# Substitutions in a nanobody directed at a carrier domain-containing protein

Target, carrier domain-containing protein: MWDPQFEQILRDYLPFLSADEPLTEDINLREHGLDSLAMVELLANLENAFAVRFVDEALKLETFQSPGVLWSTLSGLTAANA

Starting binder, a nanobody (VHH): QVQLVESGGGSAQPGGSLRLSCAVSGSLASFAAVGWFRQAPGKQRELVARIFVAHGGINYADSVKGRFTISRDNGWNTVYLQSNSLKPEDSAVYYCNVLQVDEELERLLDYWGQGTQVTVSS

Predicted complex (target, then binder):
């Protein structure tokens, strides 16, 4: 399960996911309104909030396919910085 | 291919000003984001200011709000950082950065310049 701040940030970029719907690890982010430009803004806000940089393999578009993949990647980056 | 060349760095007294420039080249007519980061010795590279190209939104680090202003020319060939009220803690190498989504490569591409040193005397 992810940090609540991660979910708060991610939901801002999913206009097609209503506030009452659960953010599950397997939902398709692109199908819920995460377009390419929103993806860049999401990445920048996560970098700022968690004090990390997305580099190398983290920059693949599949990183942003689902909340589970994105959180797993982000968690790995925060652990490397600790 | 995107190439970034920073200039305008140098030495300043506390309270002084410097204007950093980043010449942006390459075939990319639409960046997703363009901005400035900085890195002091022994520290991680940190955001200073960023423009999100499609929406025009601007994000500043809390430490520079009200003192630094990011801007660009009309053709998106040059991005500027006007750095006013400089403090010794602003001393760092300043890097220009752009982000782009490349759907063909299925990845986000980030590009960095070589950096320009800003030194504010203590």
């Amino acid at each position: 399960m992810w940090d609540p701040q991660f979910e708060q940030i991610l939901r801002d970029y999913l206009p097609f996911l209503s506030a009452d719907e659960p953010l599950t690890e397997d939902i398709n982010l692109r199908e819920h309104g995460l377009d390419s430009l929103a993806m860049v803004e999401l990445l920048a806000n996560l970098e700022n909030a968690f004090a990390v940089r997305f580099v190398d393999e983290a920059l693949k578009l599949e990183t942003f396919q689902s909340p589970g993949v994105l959180w797993s990647t982000l968690s790995g980056l925060t652990a490397a910085n600790a | 291919q995107v190439q970034l060349v920073e200039s305008g760095g140098g030495s300043a007294q506390p309270g002084g000003s410097l204007r950093l420039s980043c010449a942006v080249s390459g075939s990319l007519a639409s960046f997703a984001a363009v901005g400035w980061f900085r890195q002091a010795p022994g520290k991680q590279r940190e955001l200073v200011a960023r423009i999100f190209v499609a929406h025009g939104g601007i994000n500043y680090a809390d430490s520079v709000k009200g003192r630094f202003t990011i801007s660009r020319d009309n053709g998106w060939n040059t991005v500027y950082l006007q750095s006013n009220s400089l403090k010794p803690e602003d001393s760092a190498v300043y890097y220009c950065n752009v982000l782009q989504v490349d759907e063909e490569l299925e990845r986000l591409l980030d590009y960095w310049g070589q950096g320009t040193q800003v030194t504010v005397s203590s």

All structures and binding effects are computational predictions, not measurements.

## Step 1: p.Phe52His, p.Glu106Met and p.Arg107Met

The complex with the binder bearing p.Phe52His, p.Glu106Met and p.Arg107Met (numbered sequentially) is predicted to be far looser than with the template, the best design at any given step. In the template, CDR2 Phe52 rests against target Glu41 and Ala44, while CDR3 Glu106 and Arg107 hydrogen-bond to the backbone of target Leu61 and Asp56, respectively. The variant cannot be placed reliably, and no single substitution can be blamed. The starting binder remains the template.

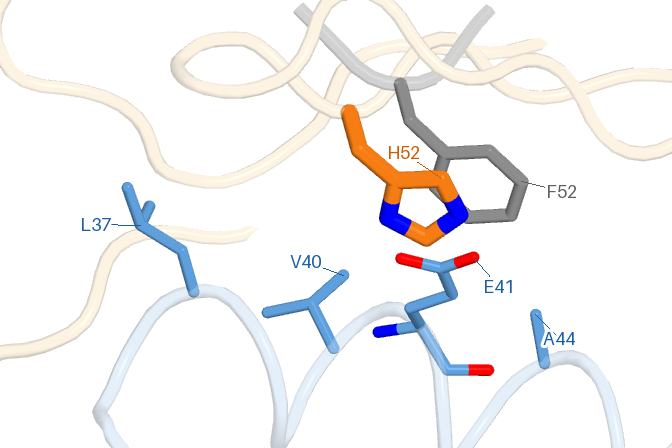
Position of p.Phe52His beside target Leu37, Val40, Glu41 and Ala44, with the old side chain gray, the new one orange and target residues blue. Here and below, any dashes link polar atoms that lie close in one sampled model; only those that persist from model to model count as bonds in the text.

## Step 2: p.Ala54Val

In the p.Ala54Val variant, predicted recognition of the target is about equal to that of the template. Alanine and valine at this CDR2 position both contact target Leu37, so the added bulk finds no new partner. Ala54 is kept.

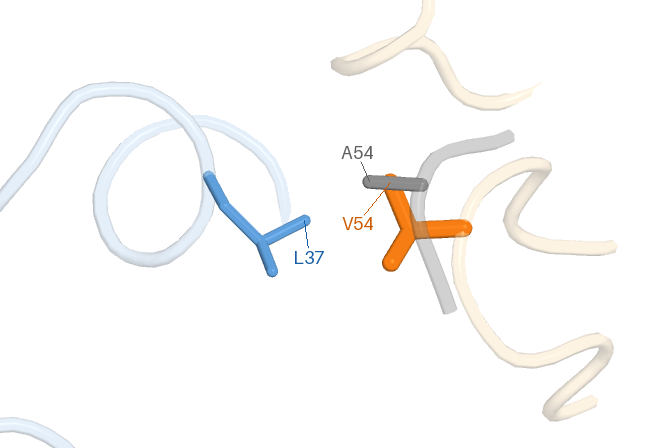
Close-up of p.Ala54Val with target Leu37.

## Step 3: p.Val101Gln

The p.Val101Gln substitution is predicted to hurt binding. CDR3 Val101 lies against target Ser36 and Leu61, whereas the glutamine variant has no dependable binding mode. A longer, polar side chain may fit poorly beside the leucine. Val101 is kept.

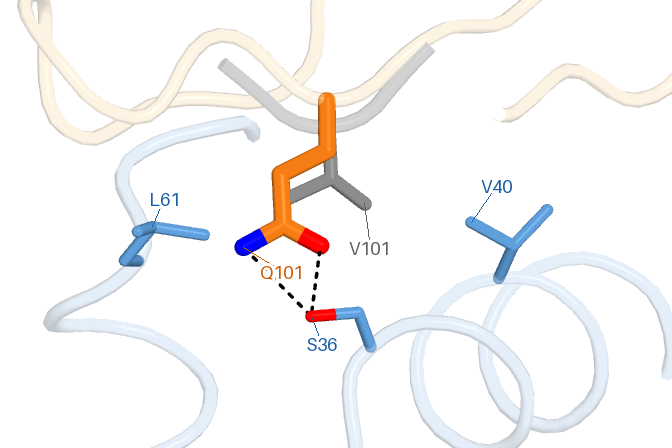
Close-up of p.Val101Gln with target Ser36, Val40 and Leu61.

## Step 4: p.Val101Ala, p.Arg107Glu and p.Leu108Phe

With p.Val101Ala, p.Arg107Glu and p.Leu108Phe, the computed affinity stays about where it was. In CDR3, Ala101 only grazes target Ser36 and Val40, and Glu107 lacks the arginine's hydrogen bond to target Asp56. Phe108 loses the backbone bond to target Leu59 but extends the leucine's contacts with Val40, Leu59 and Phe64 to Met39, Leu43, Lys60 and Leu61.

Elsewhere, binder Asp110 loses its salt bridge to target Arg53, while binder Gln44 bonds to target Asn81 and binder Glu103 rests against target Ser36. Gains and losses may cancel, and the template is unchanged.

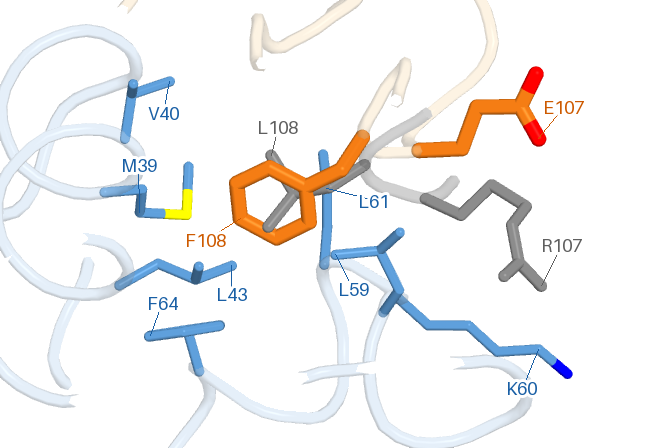
Close-up of p.Leu108Phe and p.Arg107Glu with target Met39, Val40, Leu43, Leu59, Lys60, Leu61 and Phe64.

## Step 5: p.Phe31Asn

For the p.Phe31Asn variant, predicted binding improves. CDR1 Phe31 has no consistent contact with the target, whereas asparagine settles against its helical residues Ser36 and Leu37. Binder Leu108 also gains contact with target Leu61. The smaller, polar side chain may let CDR1 approach the helix more closely. This variant becomes the template.

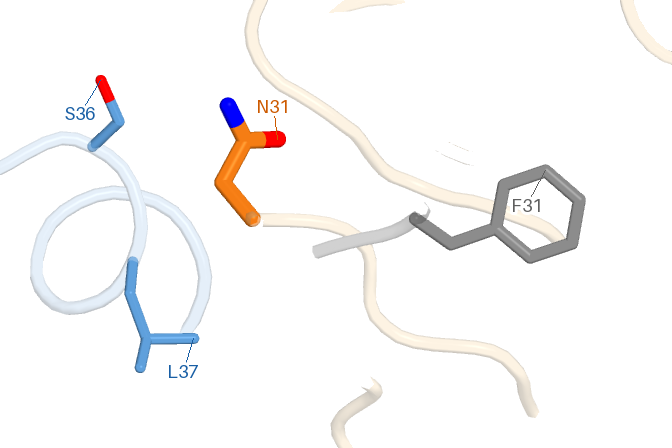
Close-up of p.Phe31Asn with target Ser36 and Leu37, the old binder superposed on the new pose.

## Step 6: p.Phe52Tyr

The complex with the binder bearing p.Phe52Tyr is likely tighter than with the template. Phe52 here touches target Val40 and Glu41, and tyrosine retains only Glu41. A hydroxyl could suit the surroundings of an acidic residue, but the contacts do not explain the gain. Tyr52 joins Asn31 in the template.

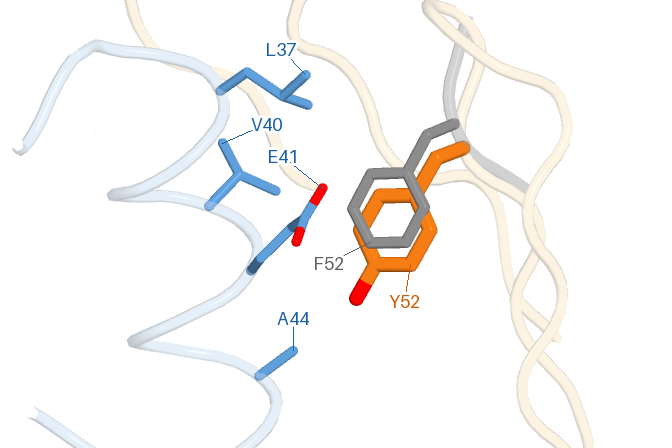
Close-up of p.Phe52Tyr with target Leu37, Val40, Glu41 and Ala44.

## Step 7: p.Asn31Tyr, p.Glu106Arg and p.Arg107Lys

In the variant with p.Asn31Tyr, p.Glu106Arg and p.Arg107Lys, predicted recognition is far poorer than in the template. No trustworthy pose emerges to replace the template's contacts of Asn31 with target Ser36 and Leu37, Glu106 with target Leu61, and Arg107 with target Asp56. Restoring an aromatic ring at position 31 may undo the earlier gain, although the CDR3 changes could equally be responsible. All three are discarded.

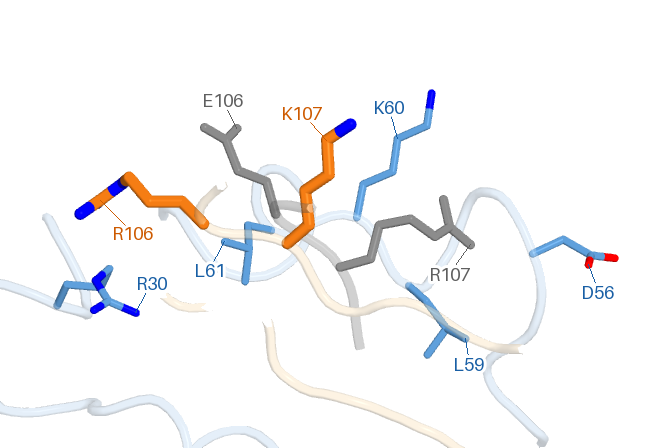
Close-up of p.Glu106Arg and p.Arg107Lys with target Arg30, Asp56, Leu59, Lys60 and Leu61.

## Step 8: p.Asp102Ser, p.Glu106Asn and p.Asp110Arg

Together, p.Asp102Ser, p.Glu106Asn and p.Asp110Arg are predicted to help binding. In CDR3, Ser102 brushes target Leu61 where aspartate had no stable contact, and Asn106 preserves the glutamate's side-by-side contact and backbone bond with Leu61.

Position 110 changes partners. Aspartate forms a salt bridge with target Arg53, whereas arginine forms one with target Glu47, hydrogen-bonds to the backbone of Phe54 and lies along Arg53 despite their like charges. Binder framework residue Arg45 also gains a backbone hydrogen bond with target Arg53. This network is a plausible source of the gain, though the step does not isolate it. All three substitutions enter the template.

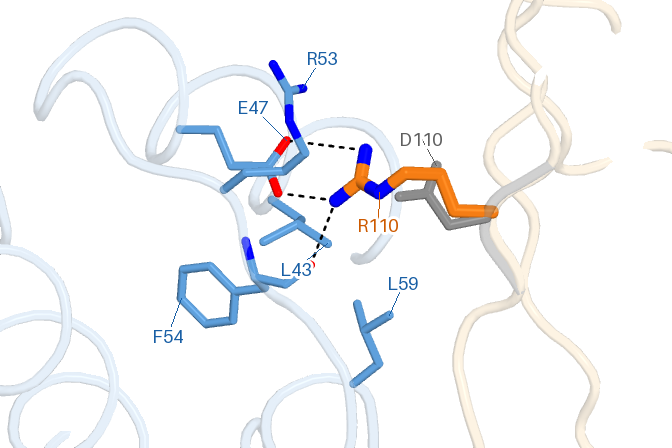
Close-up of p.Asp110Arg with target Leu43, Glu47, Arg53, Phe54 and Leu59.

## Step 9: p.Leu108Ile

With p.Leu108Ile, the predicted affinity is essentially unchanged. Isoleucine keeps the backbone bond to target Leu59 and the contacts with Leu59 and Phe64, but exchanges Met39, Val40 and Leu61 for Leu43. Binder Arg107 also loses contact with target Leu59. This hydrophobic patch appears to accept several side-chain shapes. Leu108 is kept.

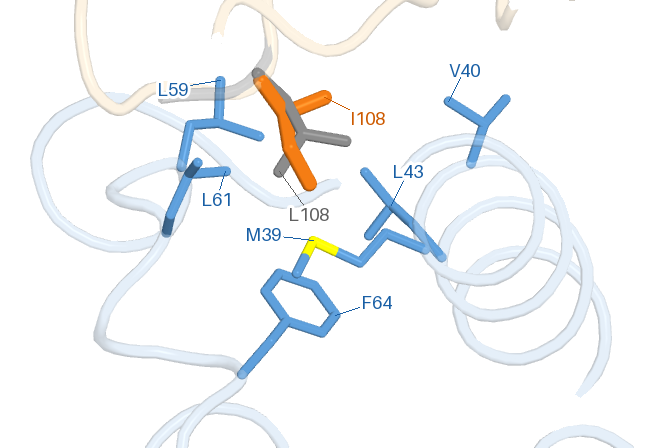
Close-up of p.Leu108Ile with target Met39, Val40, Leu43, Leu59, Leu61 and Phe64.

## Step 10: p.Asn31Ile, p.Asn106Glu and p.Arg107Glu

For the variant with p.Asn31Ile, p.Asn106Glu and p.Arg107Glu, predicted binding deteriorates sharply. The template residues contact target Ser36, Leu37, Asp56, Leu59 and Leu61, but the variant's placement is too uncertain to assign contacts. Glu106 and Glu107 are tolerated together in step 4, which casts suspicion on Ile31, although the background differs. The template stands.

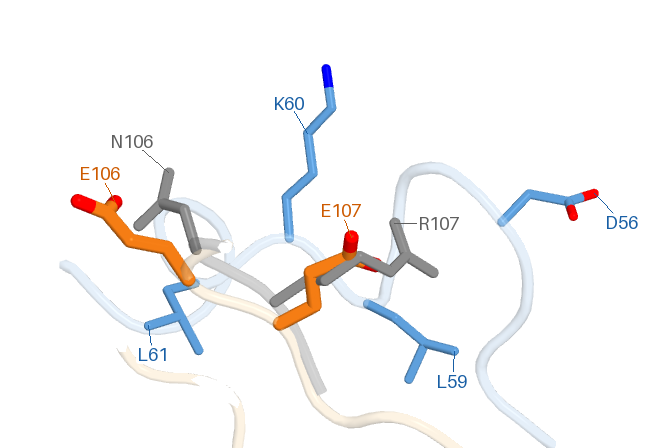
Close-up of p.Asn106Glu and p.Arg107Glu with target Asp56, Leu59, Lys60 and Leu61, the variant superposed on the earlier design's pose.

## Step 11: p.Ala54Met

The complex with the binder bearing p.Ala54Met is likely about as tight as with the template. Like alanine and valine, methionine reaches only target Leu37, suggesting an edge position with room to spare and little to gain. Ala54 stays.

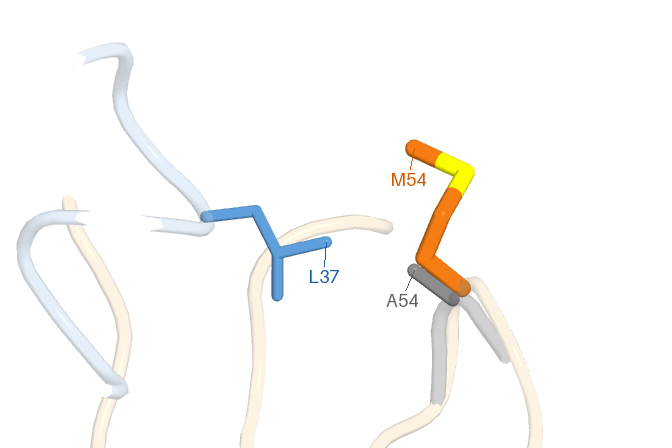
Close-up of p.Ala54Met with target Leu37.

## Step 12: p.Leu99Gly

In the p.Leu99Gly variant, predicted recognition is much poorer than in the template. CDR3 Leu99 covers target Val40 and Leu43, whereas glycine makes only marginal contact with Val40. Binder Arg45 and Arg110 also lose their interactions with target Arg53. Removing the side chain probably leaves a hydrophobic gap and may loosen the loop. Leu99 is retained.

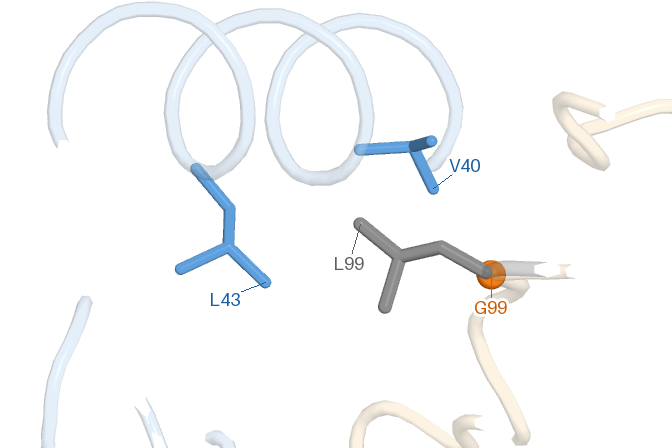
Close-up of p.Leu99Gly with target Val40 and Leu43.

## Step 13: p.Asn31Asp, p.Tyr52Met and p.Arg107Thr

The combination of p.Asn31Asp, p.Tyr52Met and p.Arg107Thr is predicted to weaken binding. Asp31 keeps the contacts with target Ser36 and Leu37 and adds a hydrogen bond to Ser36, and Met52 still meets target Glu41. Thr107 bonds to the backbone of target Leu59 instead of Asp56. Loss of the ring at position 52 or the more negative charge might contribute, but the contacts reveal no clear cause. The template is unchanged.

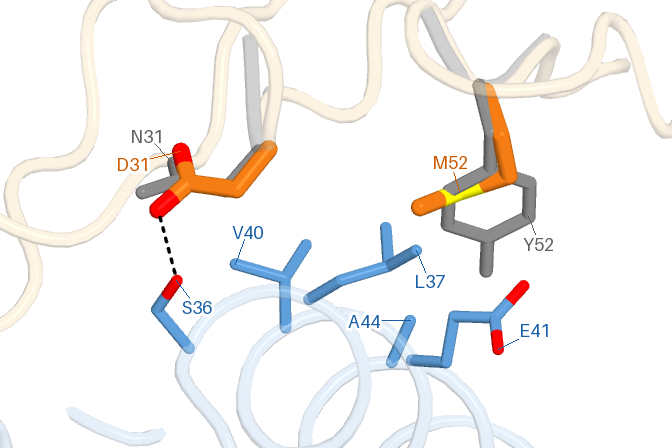
Close-up of p.Asn31Asp and p.Tyr52Met with target Ser36, Leu37, Val40, Glu41 and Ala44.

## Step 14: p.Arg110Trp

With p.Arg110Trp, the computed affinity falls. Tryptophan lies against target Arg53 and Leu59 but forms neither the salt bridge to Glu47 nor the hydrogen bond to Phe54. Binder Arg45 loses its bond to target Arg53, while binder Leu108 gains contact with target Leu43. Added nonpolar contact apparently cannot replace the polar network, which supports a role for Arg110 in step 8. Arg110 is kept.

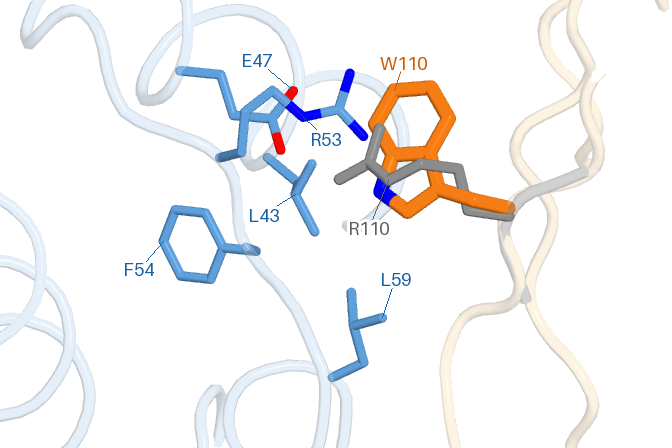
Close-up of p.Arg110Trp with target Leu43, Glu47, Arg53, Phe54 and Leu59.

## Step 15: p.Arg107Phe

For the p.Arg107Phe variant, binding probably persists about unchanged. Phenylalanine gives up the hydrogen bond to target Asp56, keeps contact with Leu59 and adds Lys60, while binder Leu108 reaches target Leu43. The bond to Asp56 thus seems dispensable or readily offset. Arg107 remains in the template.

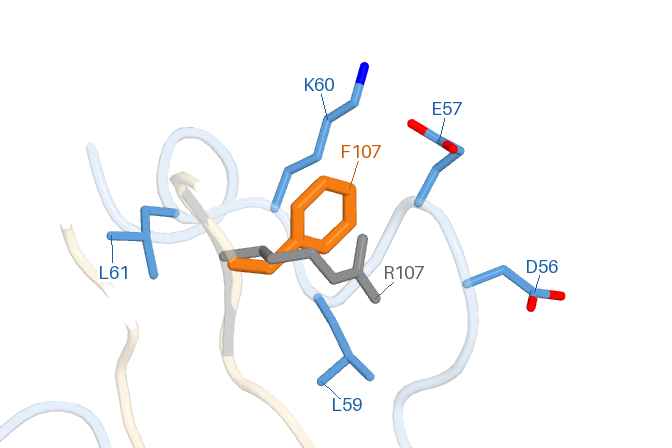
Close-up of p.Arg107Phe with target Asp56, Glu57, Leu59, Lys60 and Leu61.

## Step 16: p.Leu99Asn, p.Glu103Arg and p.Asn106Tyr

The complex with the binder bearing p.Leu99Asn, p.Glu103Arg and p.Asn106Tyr is likely far looser than with the template. No credible pose is obtained. Asn99 would bring a polar group to target Val40 and Leu43, Arg103 would replace the glutamate's salt bridge to target Arg30 with a like charge, and Tyr106 would add bulk beside target Leu61. These possible costs cannot be separated, and none of the substitutions is adopted.

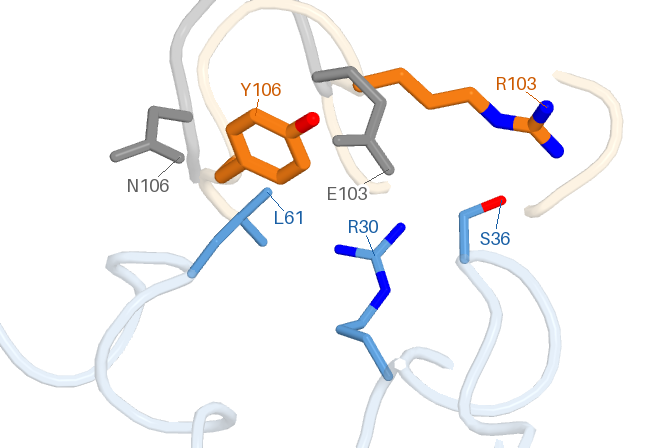
Close-up of p.Asn106Tyr and p.Glu103Arg with target Arg30, Ser36 and Leu61, the variant superposed on the earlier design's pose.

## Step 17: p.Asn106Glu

In the p.Asn106Glu variant, predicted recognition about equals that of the template. Glutamate loses the asparagine's close packing with target Leu61 but keeps the backbone hydrogen bond, which needs no particular side chain. This reversion suggests that Asn106 contributes little to the gain in step 8, and that Glu106 alone does not explain step 10. Asn106 is kept.

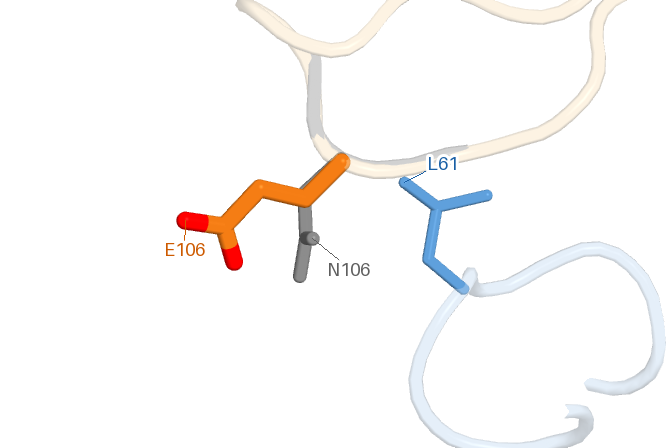
Close-up of p.Asn106Glu with target Leu61.

## Final design and preferences of the target

The best design is the step 8 variant, carrying p.Phe31Asn, p.Phe52Tyr, p.Asp102Ser, p.Glu106Asn and p.Asp110Arg. It is predicted to bind far better than the starting nanobody, and its interface is modelled with confidence.

Final binder: QVQLVESGGGSAQPGGSLRLSCAVSGSLASNAAVGWFRQAPGKQRELVARIYVAHGGINYADSVKGRFTISRDNGWNTVYLQSNSLKPEDSAVYYCNVLQVSEELNRLLRYWGQGTQVTVSS

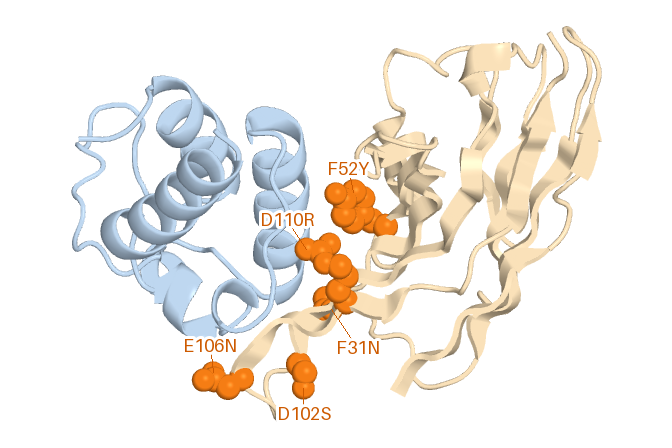
The final complex, with the target pale blue, the binder pale orange and side chains that differ from the start shown as orange spheres.

The predictions favor nonpolar CDR3 side chains against the hydrophobic surface formed by target Met39, Val40, Leu43, Leu59, Leu61 and Phe64. Binder Leu99 and Val101 suit this surface, and position 108 accepts leucine or isoleucine. Backbone hydrogen bonds from binder positions 106 and 108 to target Leu61 and Leu59 hold the loop alongside it.

Around this core, the predictions favor a small polar asparagine at binder position 31 against target Ser36 and Leu37, tyrosine at 52 beside target Glu41, and arginine at 110 to engage target Glu47 and the Phe54 backbone. The final model also pairs binder Glu103 with target Arg30 and binder His55 with target Glu41, although neither is tested alone. Binder positions 54, 106 and 107 tolerate the single substitutions tried, without benefit.

The predictions disfavor glycine at binder position 99, glutamine at 101 and tryptophan at 110. They also argue for caution with bulky residues at 31 and with changing 106 and 107 together, although those combined changes are always accompanied by another substitution.